Substitutions in a nanobody modelled against a DUF2267 domain-containing protein

The binder covered a surface formed by two helical stretches and adjoining loop residues of a DUF2267 domain-containing protein from Chloroflexota. This surface mixed leucines and prolines with acidic and other polar side chains. All structures and changes in binding were computed, and none was verified by experiment.

Target sequence: MSRVIHVDNPGKRRNQARRSIAEILRFLGRKSQIDEEARDMAAMLVFLLHEIKGTIDESAAAWEKRGYWMKVERFVRDWEWIPELAANIDDVIRHQAWDLLPELLADLSPHFDDIQIKTMTRKPSDWRGAYHKLMTEPPAAVPH

Starting nanobody sequence: EVQLVESGGGLVQAGGSLRLSCVASGIIDDNKGMAWYRQPPGNERDWVATISRSFTLYADSVKGRFTVSRDNAKNTLYLQMNSLEPEDTATYYCWDYERKIWGQGTLVTVSS

In silico complex, binder last:
């Protein structure tokens, strides 16, 4: 029985999401105000952080099945900062507390210092509409 | 214990300029940054501008007129205010995000 092959494993998806965050942070560093695009970018950070968390859980589950408990413990610890920071950015956006966003971006940036960007590859279409989606979609605890 | 002391406020004519200073008693070059807020008479404290290592952001109301900067060697935060308007009249406070402390404030009055 052959299976349907999906080319995007959790490690690859995680790396792409990390690249997107790094580029967005660089774009946001060029802004002087929280304009419409900056709001979309901030919302997209929340979605990308949640995507990264999902890929972490997928990798950890696969390793747990194989009995790699030490690997899982070290791996999960490296990413434990994500849920709180994502929730804080989400809260800032939902409450329009934009004066707090720069502090959260400064907390986020060091986690992406390992990424070297020689050429920008993300475009406005990658974050356009993210603010509206965040503000109008149900919480993650309400499936579909 | 770090303290913040604002100075440079005063009475100025509309269209004029002022430069505010906020001197910290400790190091201010950190990741979280510092901000200027202002409280107009009888009103709530409003955000004006934030500066950190990676980000410099302004409220819409001061866009293009105010410039925040810092001199880390002097542990000083600055706010250059140009093209002042009567609605800029307020007590201006500096804020340290990491230490969660306010300065005592400096009054700016802009006359018509």
């Amino acid at each position: 029985m052959s299976r349907v092959i999906h080319v995007d494993n959790p490690g690859k998806r995680r790396n792409q999401a990390r690249r997107s965050i790094a580029e967005i942070l660089r774009f946001l560093g060029r802004k002087s105000q929280i304009d419409e695009e900056a709001r979309d970018m901030a919302a997209m950070l929340v979605f990308l952080l949640h995507e990264i968390k999902g890929t972490i859980d997928e990798s950890a589950a696969a390793w747990e099945k194989r009995g790699y408990w030490m690997k899982v413990e070290r791996f999960v610890r490296d990413w434990e900062w994500i849920p709180e920071l994502a929730a804080n950015i989400d809260d800032v956006i939902r409450h329009q507390a934009w004066d707090l966003l720069p502090e959260l971006l400064a907390d986020l940036s060091p986690h992406f210092d390992d990424i070297q960007i020689k050429t920008m590859t993300r475009k406005p279409s990658d974050w356009r509409g993210a603010y509206h989606k965040l503000m109008t979609e149900p919480p993650a605890a309400v499936p579909h | 214990e770090v303290q913040l002391v604002e100075s440079g406020g005063g009475l100025v004519q509309a269209g004029g300029s002022l430069r505010l200073s906020c001197v910290a008693s400790g190091i201010i070059d950190d990741n979280k940054g510092m901000a200027w807020y202002r409280q107009p008479p009888g009103n709530e404290r409003d955000w004006v501008a934030t500066i950190s290592r990676s980000f410099t952001l302004y409220a819409d109301s001061v866009k293009g007129r105010f410039t925040v900067s810092r001199d880390n060697a002097k542990n000083t935060l600055y706010l250059q205010m140009n093209s002042l308007e009567p609605e800029d009249t307020a007590t201006y406070y500096c804020w340290d995000y990491e230490r969660k402390i306010w300065g005592q404030g400096t009054l700016v009055t802009v006359s018509s």

Residues were numbered sequentially along each chain, not by an antibody scheme. Each design made one substitution in the running best, which was initially the starting nanobody.

The first design, R99N, replaced a CDR3 arginine that had no persistent contact with the target. Following R99N, the target was predicted to be bound far worse than by the running best. No reliable pose emerged, and the contacts did not explain the loss.

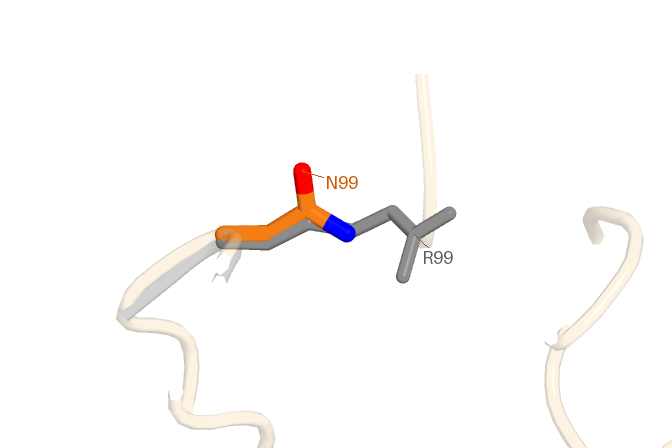
R99N on the earlier pose, with the old side chain gray and the new one orange; target residues, blue in these close-ups, are too distant to be drawn. Throughout, dashed lines are the polar contacts of just the one model drawn; the text follows the consensus of the predictions, so the two can differ.

L57D altered a CDR2 leucine that rested against the target loop from K31 to I34 and against target P102. Due to L57D, the modelled interaction was severely undermined. The binder could not be placed with confidence, probably because a charged carboxylate was costly to bury where a hydrocarbon side chain had fitted.

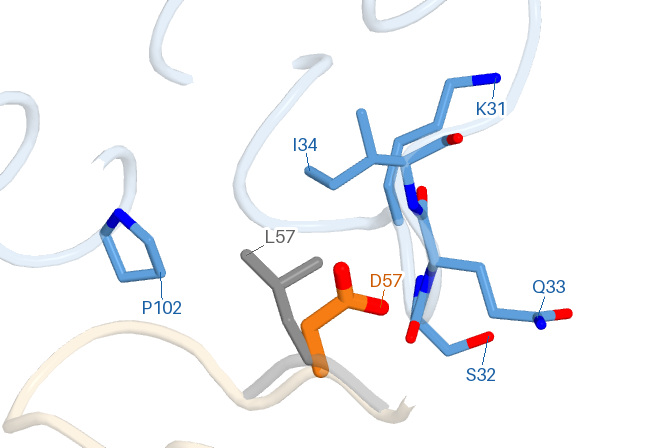
L57D on the earlier pose, with target K31 to I34 and P102.

Y58T changed the adjacent CDR2 tyrosine, whose backbone formed a hydrogen bond with that of target S32. Relative to the running best, Y58T made the nanobody a much poorer predicted binder. The pose became uncertain. Threonine has the same backbone groups, so the tyrosine side chain presumably contributed something of its own.

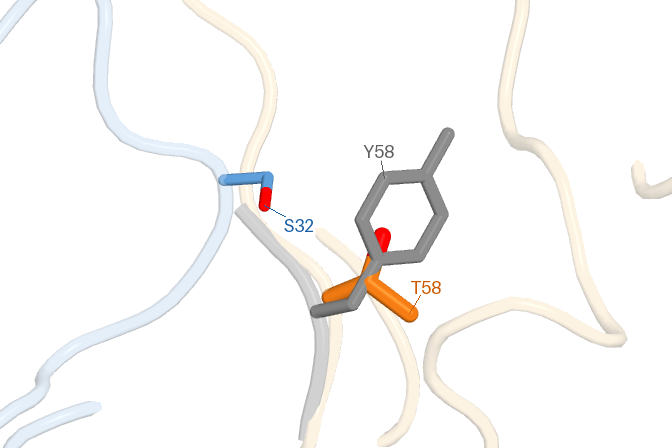
Y58T on the earlier pose, with target S32.

K32Y replaced a CDR1 lysine that only grazed target A106 and D107. Introducing K32Y was predicted to lower binding sharply. No dependable arrangement was found. A flexible, positive side chain may have suited the acidic surroundings of target D107 better than a bulky, neutral ring.

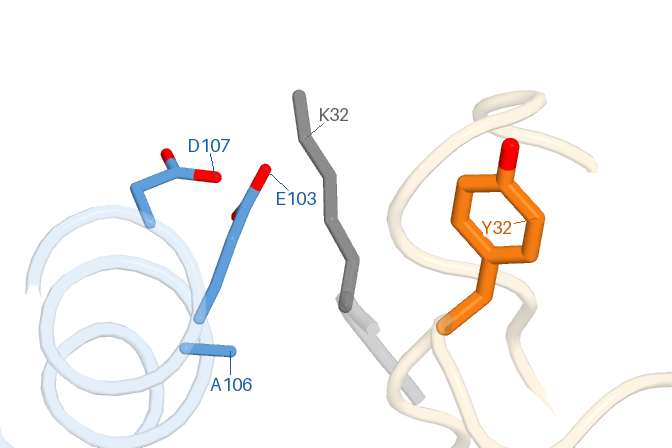
K32Y on the earlier pose, with target E103, A106 and D107.

F55H changed the CDR2 phenylalanine that lay against target L28, G29 and L105. Following F55H, the target was expected to be bound much more weakly than by the running best. The complex had no well-defined pose. Histidine kept a flat ring, but a smaller and more polar one, which probably matched the leucines poorly.

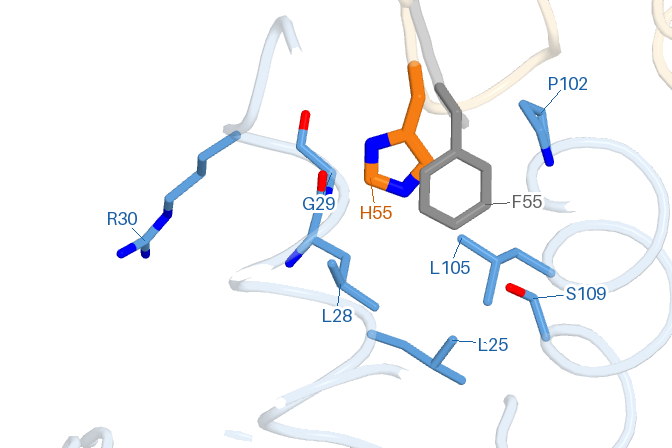
F55H on the earlier pose, with target residues including L28, G29 and L105.

F55Y added a hydroxyl to the same ring, on the same patch of the target. Due to F55Y, the computed interaction was greatly weakened. The binder's placement was again unresolved, suggesting that the site lacked either the room or a hydrogen-bonding partner for the hydroxyl.

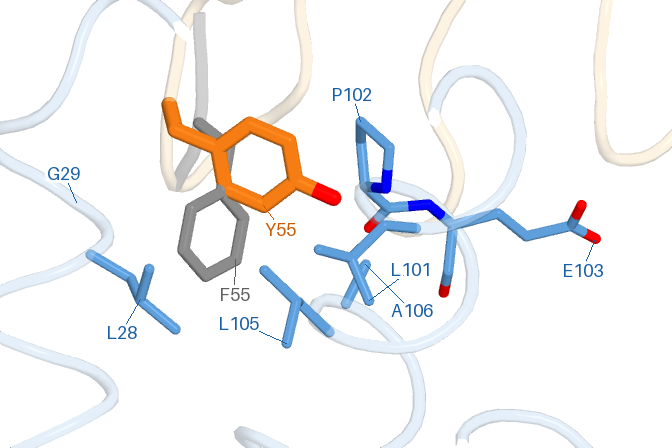
F55Y on the earlier pose, with target residues including L28, P102 and L105.

F55S exchanged that ring, beside target L28, G29 and L105, for a small polar side chain. Relative to the running best, F55S gave a far poorer binder in the prediction. No trustworthy pose remained, plausibly because serine left the nonpolar patch uncovered.

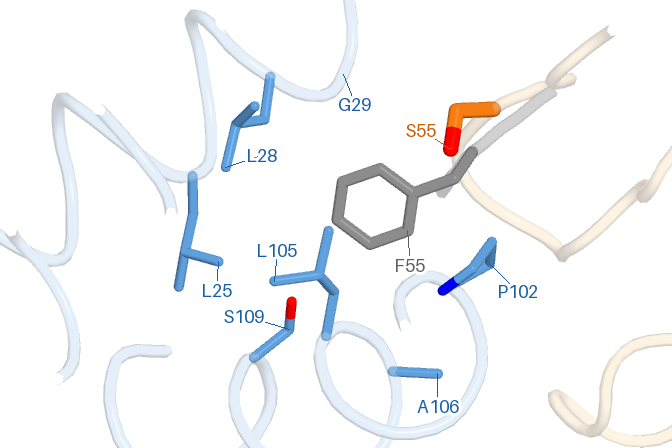
F55S on the earlier pose, with target residues including L28, G29 and L105.

T50Y enlarged a CDR2 threonine that sat against target P102. Introducing T50Y was expected to lower binding. The model did not settle on a pose, and the ring may have been too large for the space beside the proline.

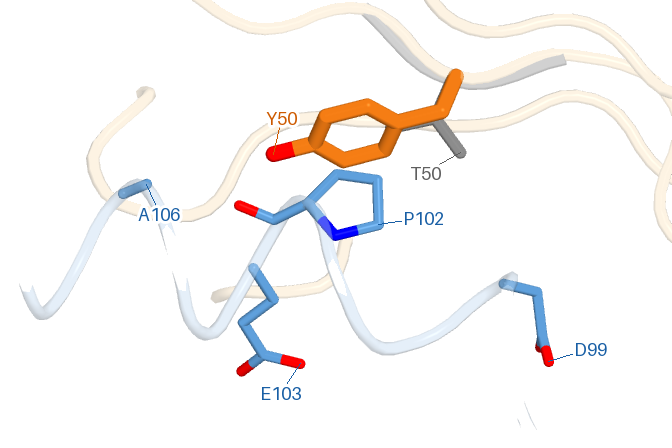
T50Y on the earlier pose, with target D99, P102, E103 and A106.

L57E returned to the leucine that touched target K31 to I34 and P102. Following L57E, the modelled binder held the target far less well than the running best did. As with aspartate, no reliable pose resulted, so the negative charge or lost nonpolar surface seemed more important than side-chain length.

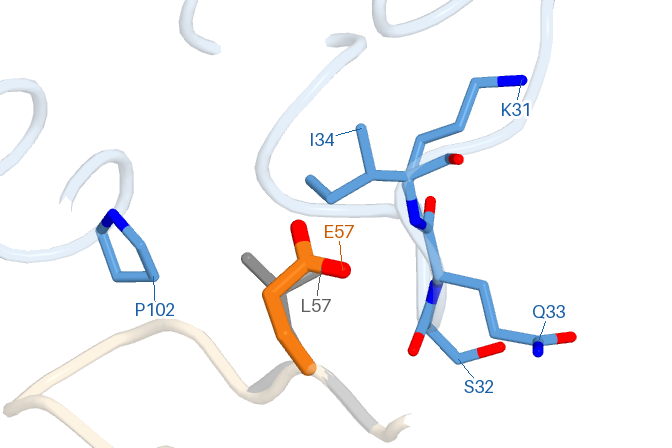
L57E on the earlier pose, with target K31 to I34 and P102.

T56D replaced a CDR2 threonine in marginal contact with target K31 and S32. Due to T56D, the predicted interaction was badly undermined. The binder could not be positioned with any certainty. Such faint contacts hardly explained this, but the branched threonine may have held the strand between binder F55 and L57 in shape.

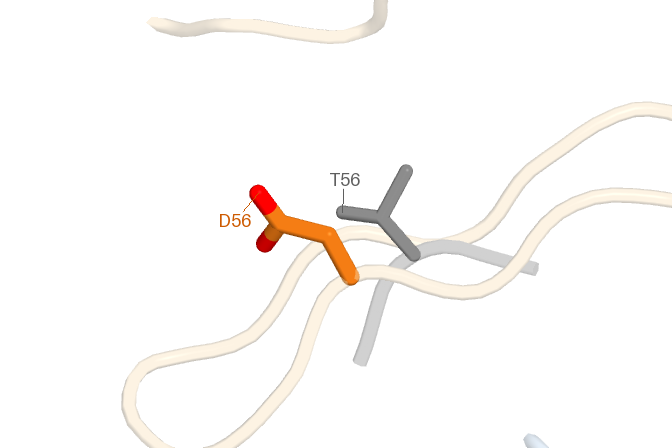
T56D, with no target residue near enough to be drawn.

S52T added a methyl group to a CDR2 serine that had no lasting contact with the target. Relative to the running best, S52T made the nanobody a much better predicted binder, and it was carried forward. T52 itself only brushed target A106. Elsewhere, binder K32 now packed against target D107 and P110, and binder S54 formed a hydrogen bond with target S109, while binder F55 lost contact with target G29. The benefit therefore seemed indirect, perhaps arising from a reseating of the loops against the helix.

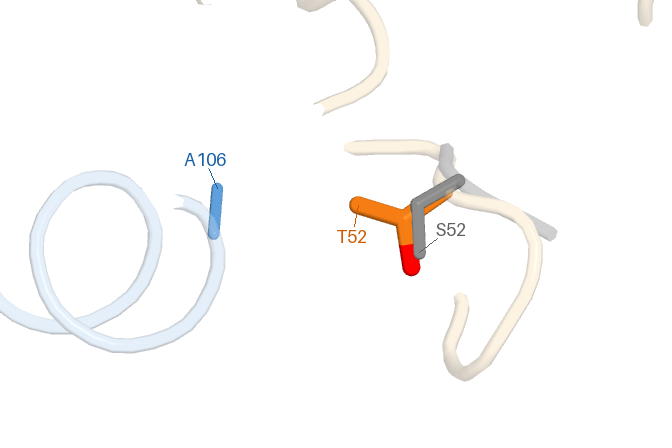
S52T, with the old binder laid onto the new pose and target A106 drawn.

Y58F, made in the S52T background, removed the hydroxyl from a tyrosine that now lay against target S32 as well as pairing with its backbone. Introducing Y58F was computed to reduce binding greatly. The backbone hydrogen bond survived and binder F55 regained target G29, but the packing on target S32 was lost. The hydroxyl thus appeared to matter, although the contacts showed no partner for it on the target.

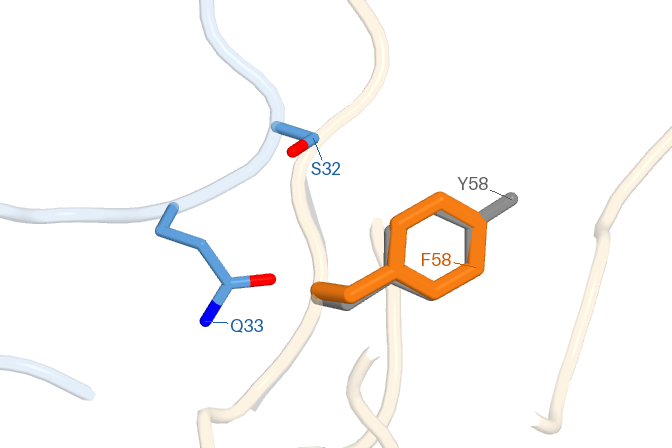
Y58F, with target S32 and Q33.

Y58Q put a flexible amide in place of the same tyrosine beside target S32. Following Y58Q, the target was predicted to be bound far worse than by the running best. No convincing pose was obtained, suggesting that a polar group without the ring was also insufficient.

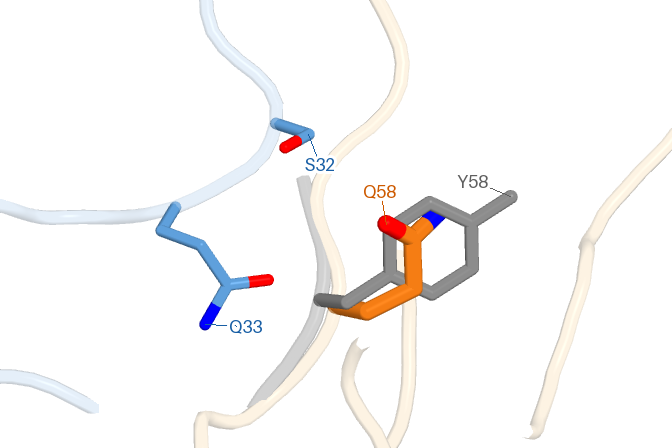
Y58Q on the earlier pose, with target S32 and Q33.

Y58A cut this side chain, which rested on target S32, back to a methyl group. Due to Y58A, the modelled interaction was strongly undermined. The binder shifted, with A58 making backbone hydrogen bonds to target S32 and I34 and binder F55 reaching target S109. Binder K32, S54 and K63 lost their respective contacts with target P110, S109 and Q33. The whole tyrosine probably helped to set the binder's orientation, which additional backbone pairing could not replace.

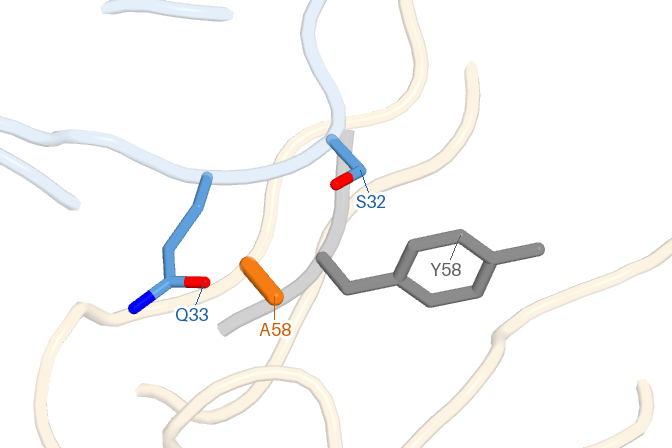
Y58A, with target S32 and Q33.

A59S added a hydroxyl to a CDR2 alanine that lightly touched target Q33. Relative to the running best, A59S yielded a much poorer binder by computation. The pose was left undetermined, and the slight original contact offered no clear explanation.

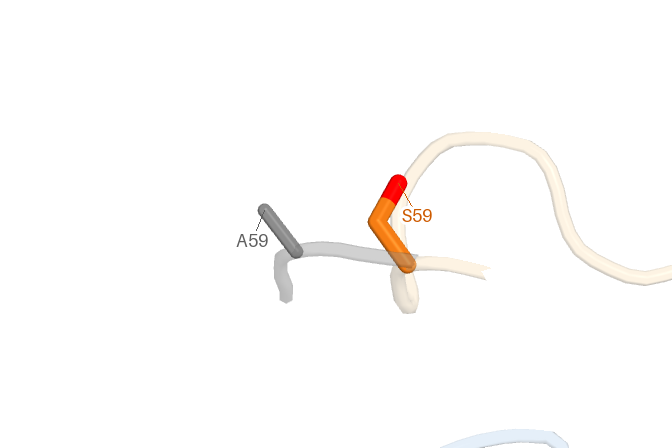
A59S, with no target residue within drawing range.

S54M replaced the CDR2 serine that was hydrogen-bonded to target S109. Introducing S54M was predicted to raise binding, and the design, which retained S52T, became the running best. The hydrogen bond was lost, and M54 packed against target L25 instead. The long, flexible side chain probably extended the nonpolar contact made by its neighbor F55, outweighing a polar bond that had to compete with water.

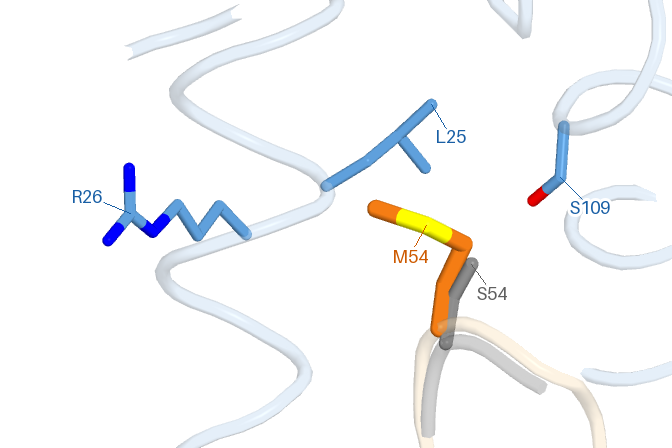
S54M, with target L25, R26 and S109.

T56N, made in the background of S52T and S54M, changed the threonine at the fringe of target K31 and S32. Following T56N, the target was expected to be bound much less well than by the running best. N56 made only glancing contact with target L28 and G29. Like aspartate, asparagine lacks the branching of threonine next to the backbone, which was consistent with a role in shaping the strand.

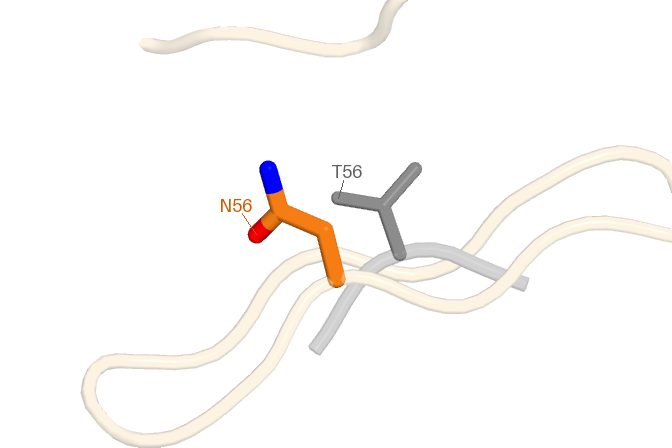
T56N, with no target residue close enough to be shown.

F55I substituted a branched aliphatic side chain for the ring that now rested on target L28 and L105. Due to F55I, the computed interaction was severely weakened. No credible pose was found. Together with the other substitutions here, this suggested that the site required the size and flat shape of phenylalanine as well as its nonpolar character.

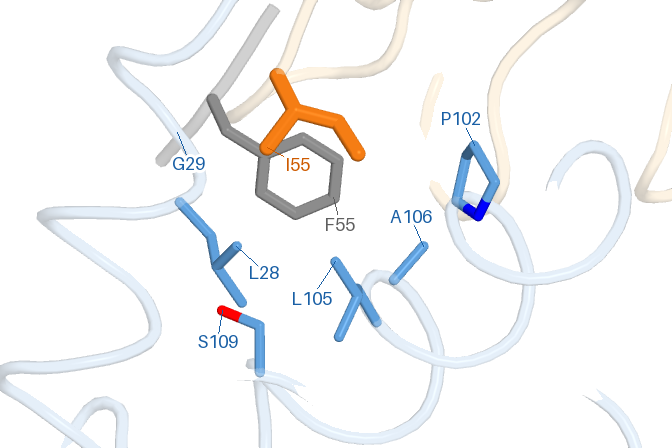
F55I on the earlier pose, with target residues including L28 and L105.

The best design overall carried S52T and S54M. It was predicted to bind far better than the starting nanobody, and its interface was modelled with confidence.

Final nanobody sequence: EVQLVESGGGLVQAGGSLRLSCVASGIIDDNKGMAWYRQPPGNERDWVATITRMFTLYADSVKGRFTVSRDNAKNTLYLQMNSLEPEDTATYYCWDYERKIWGQGTLVTVSS

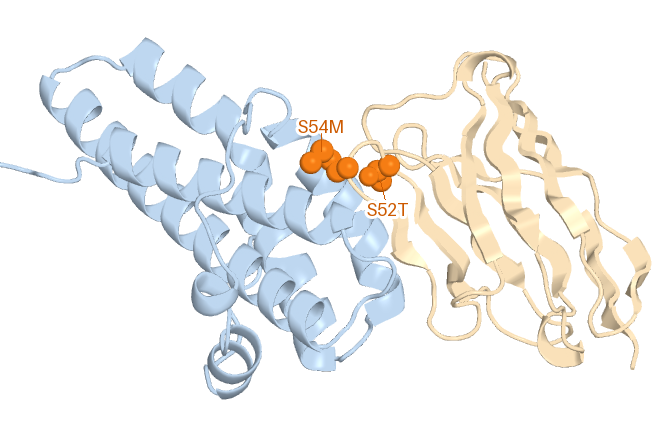
The final complex, with the target pale blue, the binder pale orange and the side chains that differ from the start as orange spheres.

For this target, the predictions favored an interface centered on CDR2. Binder M54 and F55 covered the nonpolar patch of target L25, L28 and L105, with a long hydrophobic side chain preferred at 54 and phenylalanine alone among those tried at 55. Along the target loop from K31 to Q33, they favored a nonpolar leucine at binder position 57 and an intact tyrosine at 58, whose backbone paired with target S32. Threonine was preferred at binder positions 50, 52 and 56, and alanine at 59.

Around this core, positive side chains met the target's acidic residues in the final model: binder K32 formed a salt bridge with target D107, R53 with target D113, and K100 with target E103 and D107. Of these, only K32 was varied. Binder W47 lay on target I34, D99 and P102, Y97 on target E103 and A106, and D60 and K63 met target Q33, all untested by substitution. The predictions argued against acidic residues at binder positions 56 and 57, tyrosine at 32 or 50, replacing F55 or Y58 even with close relatives, and assuming that a residue with little target contact, such as binder A59 or R99, was free to change.